# Designing a minibinder for the GG-type lectin domain of CEMIP

A tryptophan, followed by a glycine and a histidine, marks a loop beside the beta strands of our target, the GG-type lectin domain of human cell migration-inducing and hyaluronan-binding protein (CEMIP). An 81-residue minibinder is modelled against this surface. Every structure and outcome here is computed, so each verdict comes from a prediction rather than an experiment.

Target sequence: GGYFFERSWGHRGVIVHVIDPKSGTVIHSDRFDTYRSKKESERLVQYLNAVPDGRILSVAVNDEGSRNLDDMARKAMTKLGSKHFLHLGFRHPWSFLTVKGNPSSSVEDHIEYHGHRGSAAARVFKLFQTEHGEYFNVSLSS

Starting binder: MALSISIRFIRLGDDDIAVVLPRYYDRNENVVRVRVSVFDNGSDEPSRVETFTFPPDISEDEALEEVLRRLGLLRLYRRRR

The two are predicted to dock like this:
Amino acid sequence: GGYFFERSWGHRGVIVHVIDPKSGTVIHSDRFDTYRSKKESERLVQYLNAVPDGRILSVAVNDEGSRNLDDMARKAMTKLGSKHFLHLGFRHPWSFLTVKGNPSSSVEDHIEYHGHRGSAAARVFKLFQTEHGEYFNVSLSS
Amino acid sequence: MALSISIRFIRLGDDDIAVVLPRYYDRNENVVRVRVSVFDNGSDEPSRVETFTFPPDISEDEALEEVLRRLGLLRLYRRRR
């Protein structure tokens, strides 16, 4: 299996991978250029709302994601358990793992400045359990 | 054997190259796979997309460095701060 929706992700913006806890695989992904357009913020909110409860969400900012990030997108991520996305600023690294419908499960890393290229990365990891009791690890670095 | 998914976003050079490296264990074939998308400066489409397969006992750092070496990006990666 591959990532059917990866053609639009990977450079700038907010990147979401949806992971199936039953199989431990990425089942969907998309990229939202919230630097370029507030319509991308609207599309991000719609995408997040459409994710079924119980799915694992891996969310990271690559390069820049704040310039056109609107209040509704900031609040949507807060509802998912984010403590720092509300305050995402220019070129801040940010990485986040959560379970849709279980915001207390979230882990987050946010770097409020970008002083050196490659000097700091926002890193998170979390151990998850499949429906059959098997454990798998998800790690994210941006 | 534990399952693992690792997703890395790596910026190289003067932040002009972004590399996205989802890594996962394929339990059906008992291998580790790394899918790499390389994006050149300002592009919304990848300039390179490749998938690499490794033995399941390879470490995450070994797989990452080997992928970057095969792509000619390892020196840029080791020089970043």
């Amino acid at each position: 299996g591959g990532y059917f929706f990866e053609r639009s992700w990977g450079h700038r913006g907010v990147i979401v991978h949806v992971i199936d806890p039953k199989s431990g695989t990425v089942i969907h992904s998309d990229r939202f250029d919230t630097y370029r357009s507030k319509k991308e913020s609207e599309r991000l909110v719609q995408y997040l709302n459409a994710v079924p409860d119980g799915r694992i969400l891996s969310v990271a900012v690559n390069d820049e994601g704040s310039r056109n990030l609107d209040d509704m997108a900031r609040k949507a991520m807060t509802k998912l358990g984010s403590k720092h996305f509300l305050h995402l600023g220019f070129r801040h690294p940010w990485s986040f793992l959560t379970v849709k419908g279980n915001p207390s499960s979230s882990v987050e890393d946010h770097i409020e400045y970008h002083g050196h290229r490659g000097s700091a990365a926002a890193r998170v990891f979390k151990l998850f359990q499949t429906e059959h009791g098997e454990y798998f690890n998800v790690s994210l670095s941006s | 054997m534990a399952l693992s998914i690792s997703i890395r976003f790596i910026r190289l050079g003067d932040d002009d190259i972004a590399v996205v490296l989802p890594r996962y264990y394929d339990r059906n074939e008992n291998v580790v796979r790394v899918r790499v998308s390389v994006f050149d400066n300002g592009s919304d489409e990848p300039s390179r997309v490749e998938t690499f397969t490794f033995p399941p006992d390879i470490s995450e750092d070994e797989a990452l460095e080997e992928v970057l070496r095969r792509l000619g990006l390892l020196r840029l990666y080791r020089r970043r701060r």

The binder's first strand pairs with a target strand through backbone hydrogen bonds to N137, S139 and S141. Its second and third strands meet the target loop holding W9, G10 and H11. Each round mutates the working design, meaning the best binder so far.

1. What does D to E at position 40 do? It is predicted to be neutral. Neither acid holds a lasting contact with the target from this spot on the third strand. The binder shifts and trades a few contacts elsewhere, and the starting sequence remains the working design.

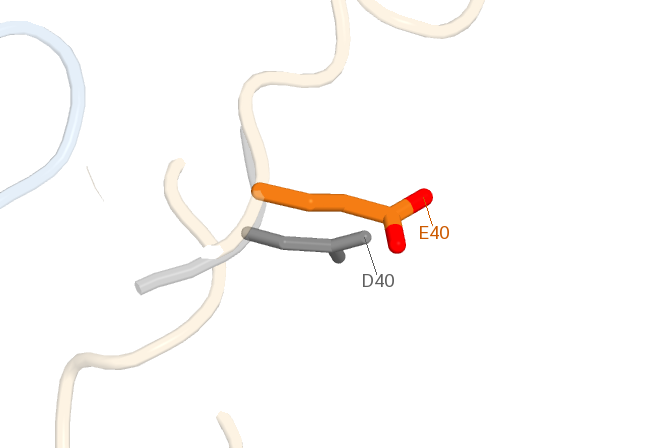
D to E at position 40, with the old side chain gray and the new one orange; target residues, blue in close-ups, are too distant to appear. Dashes in these pictures mark polar contacts in a single prediction; the text goes by what most predictions agree on, which may be fewer bonds.

2. How about D to E at position 61 together with A to S at position 63? The pair ranks better and enters the working design. Both positions lie in the first helix and have no persistent target contact before or after, so the contacts do not explain the gain, and neither mutation can be credited alone.

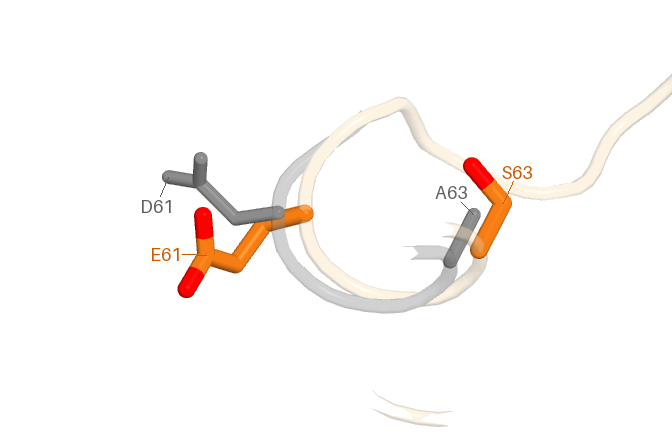
D to E at position 61 and A to S at position 63, with no target residue near enough to draw.

3. What follows from A to V at position 2? Computed binding goes down, so alanine stays. This loop residue only grazes target Y135, whereas valine rests against target N137. The binder shifts, and its F9 loses contact with target A60 and N62, which suggests that added bulk here disturbs packing farther along the chain.

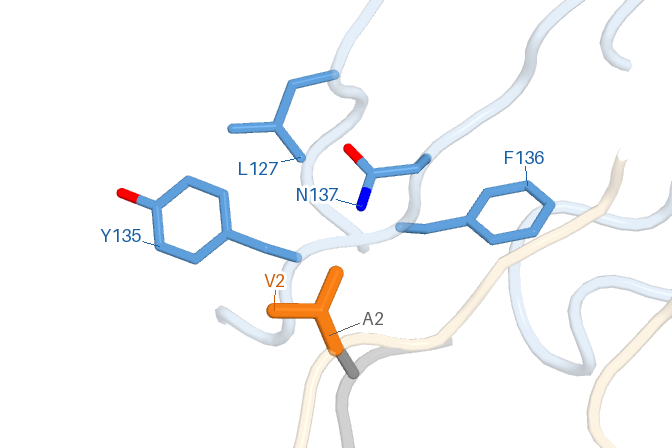
A to V at position 2, beside target L127, Y135, F136 and N137.

4. How does L to S at position 3 fare? It ranks worse and is dropped. Leucine, on the first strand, lies against target F136. Serine keeps the backbone hydrogen bond to target N137 and adds one to Y135 as the binder moves, but that apparently cannot replace a hydrophobic side chain against an aromatic ring.

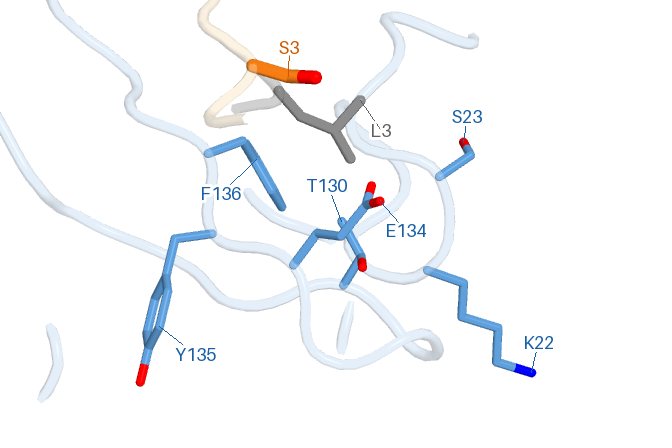
L to S at position 3, with target residues including E134, Y135 and F136.

5. Does S to T at position 37 make a difference? By the model, this design is more likely to bind, and threonine is carried forward. Neither residue engages the target consistently. Beta-branched side chains suit strands, so threonine may steady the binder's third strand, though the contacts offer no explanation.

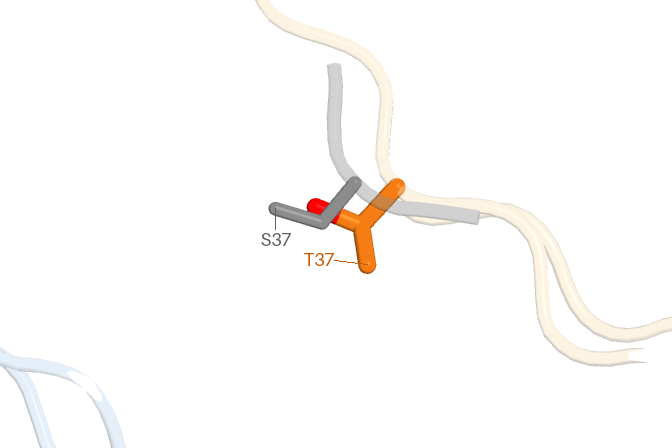
S to T at position 37, with no target residue within drawing range.

6. What happens with S to H at position 6 and F to Q at position 9? The design ranks far worse and is set aside. Before the change, binder S6 hydrogen-bonds to target S139, and binder F9 nestles among target I15, A60, N62, L140 and S142. Afterwards the binder cannot be placed reliably. A polar amide plausibly fits that partly hydrophobic pocket poorly, but this round cannot separate the two first-strand mutations.

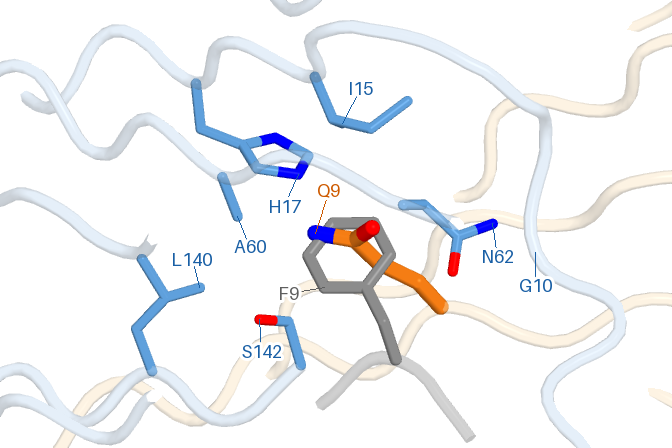
F to Q at position 9, with target residues including I15, A60, N62 and L140.

7. And I to S at position 7 with R to N at position 11? Computed binding falls sharply, and neither is kept. On the working design's first strand, I7 sits against target H17 and L140, while R11 leans on target D63. The mutant's position on the target is uncertain. Losing isoleucine's hydrophobic packing is a reasonable suspect, although either mutation could be responsible.

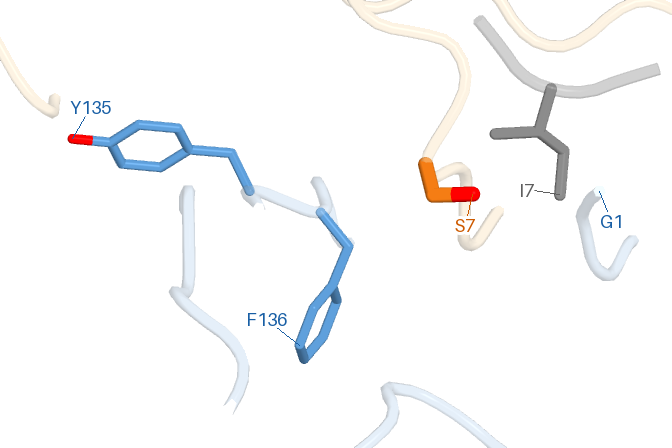
I to S at position 7, with the old binder laid onto the new pose near target G1, Y135 and F136.

8. Where does R to L at position 35 lead? The ranking hardly moves, so arginine remains. In the working design it has no stable target partner, while leucine reaches from the third strand to target Y3 and F4. Leucine suits those aromatic neighbors chemically, yet a new contact need not bring a predicted gain.

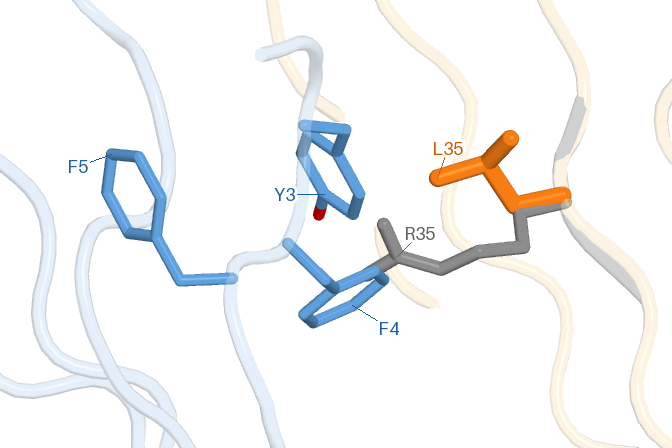
R to L at position 35, near target Y3, F4 and F5.

9. What comes of P to F at position 22? It is expected to enhance affinity greatly, and it joins the working design. Proline, on the second strand, only brushes target H17 at this stage, whereas phenylalanine settles against target Y3 and V26. The gain could reflect that longer reach, the removal of a proline that fits poorly in a strand, or both.

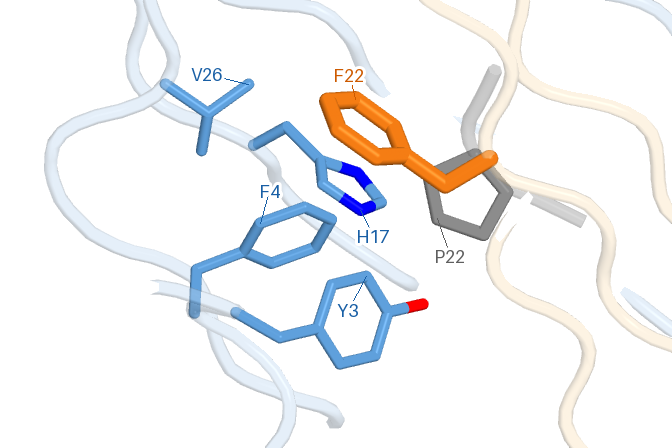
P to F at position 22, with target Y3, F4, H17 and V26.

10. What is the effect of D to W at position 44? The mutation is predicted to be deleterious and is discarded. This loop aspartate forms a salt bridge with target R31 and meets target G10 through packing and a backbone hydrogen bond. Tryptophan gives these up and merely skims target S8 and H11. A small acid seems the better match.

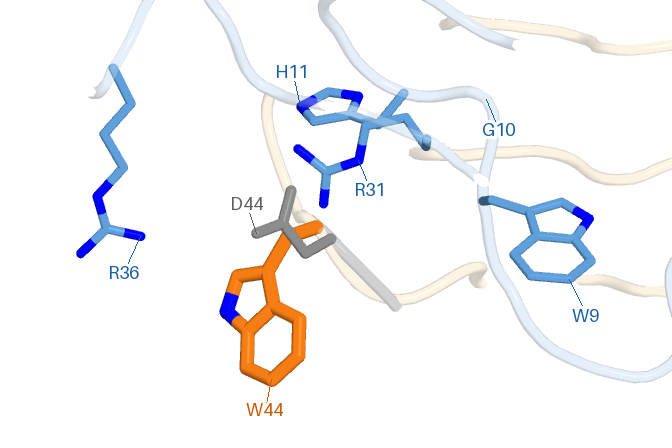
D to W at position 44, with target W9, G10, H11, R31 and R36.

11. How does F to N at position 22 compare? Computed binding is about the same, and phenylalanine stays. Asparagine loses the contact with target V26 but still lies against target Y3, and it hydrogen-bonds to both Y3 and H17. An aromatic ring is evidently not required here, perhaps because polar contacts compensate.

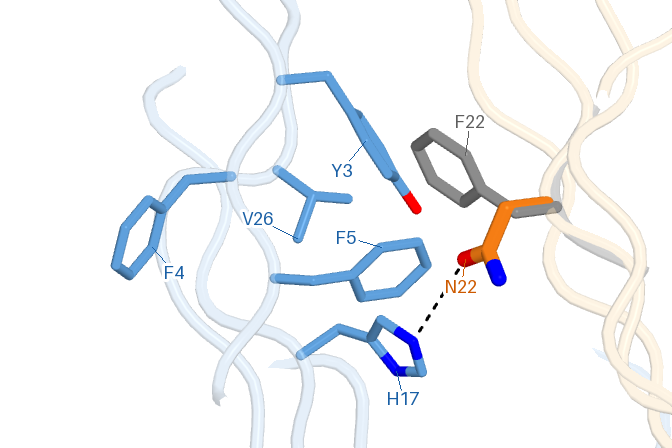
F to N at position 22, with target Y3, F4, F5, H17 and V26.

12. What about R to Y at position 8? The prediction is neutral, leaving the working design unchanged. Arginine, on the first strand, touches target S141 but sits near the positive charge of target R123. Tyrosine removes that pairing of like charges and scarcely reaches S141. The effects may cancel, or both may be unimportant.

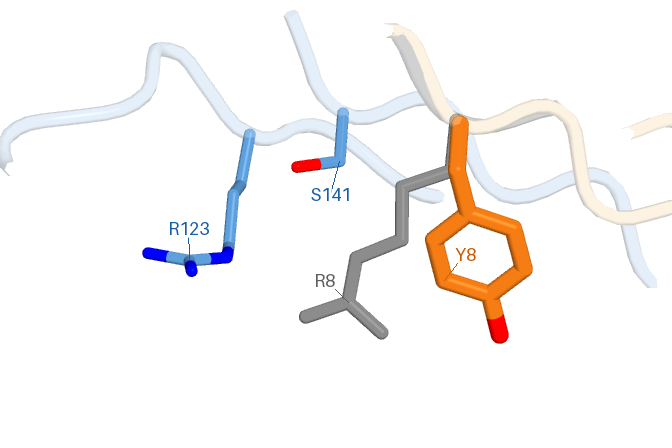
R to Y at position 8, beside target R123 and S141.

13. How does the design respond to F to G at position 9? It becomes far less likely to bind, by the model, so phenylalanine is retained. Glycine has no side chain to fill the pocket around target I15, A60 and L140, and no trustworthy bound arrangement emerges. This single mutation suggests that losing binder F9 could by itself account for round 6.

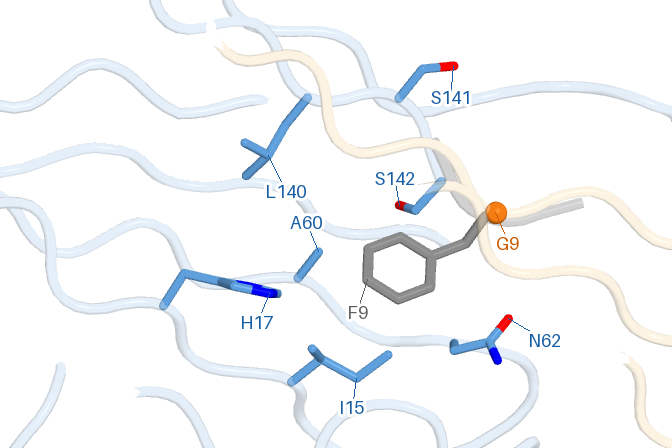
F to G at position 9, with target residues including I15, A60, N62 and L140.

14. What do S to T at position 6 and F to M at position 22 do together? They rank about level with the working design and are not adopted. Threonine, like serine, makes only glancing contact with target S139. Methionine covers target Y3 and V26 as phenylalanine does. With three different side chains performing alike at position 22, the likely common thread is replacing proline with a residue that reaches Y3.

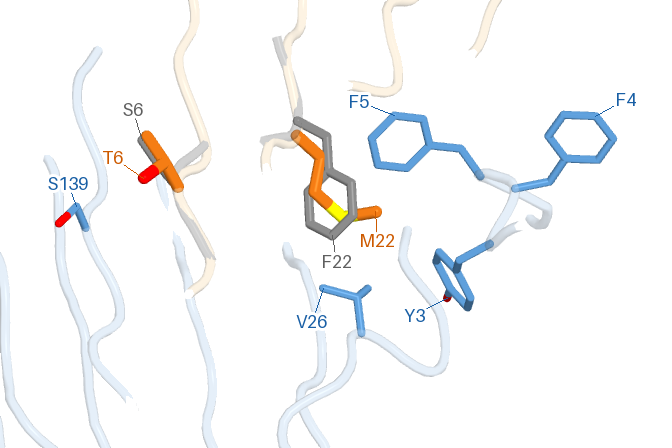
F to M at position 22 and S to T at position 6, with target Y3, F4, F5, V26 and S139.

The best design is the one from round 9, which ranks far better than the start and has a confidently predicted interface. It carries P to F at position 22, S to T at position 37, D to E at position 61 and A to S at position 63.

Final binder: MALSISIRFIRLGDDDIAVVLFRYYDRNENVVRVRVTVFDNGSDEPSRVETFTFPPDISEEESLEEVLRRLGLLRLYRRRR

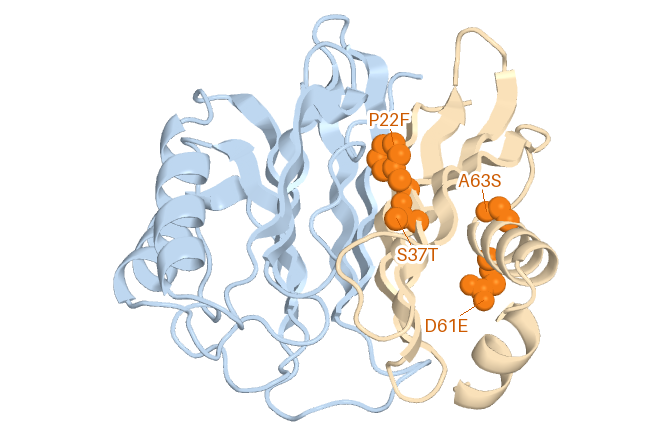
The final complex, with the target pale blue, the binder pale orange and the side chains that differ from the start as orange spheres.

For this target, the predictions favor a binder strand paired with target N137 to S141 and bearing hydrophobic side chains at alternating positions. The clearest requirement is binder F9, in the pocket by target I15, A60 and L140. Leucine at position 3 suits target F136, and isoleucine at position 7 probably suits target H17 and L140, though it is never changed alone.

Beyond that strand, the predictions favor phenylalanine, methionine or asparagine at binder position 22, against target Y3, and aspartate at position 44, near target R31. Binder T37 and the E61 and S63 pair are preferred without lasting target contacts, while positions 8, 35 and 40 tolerate the replacements tried. The choices to avoid are proline at 22, valine at 2, tryptophan at 44, and small or polar substitutes for the first strand's hydrophobic anchors.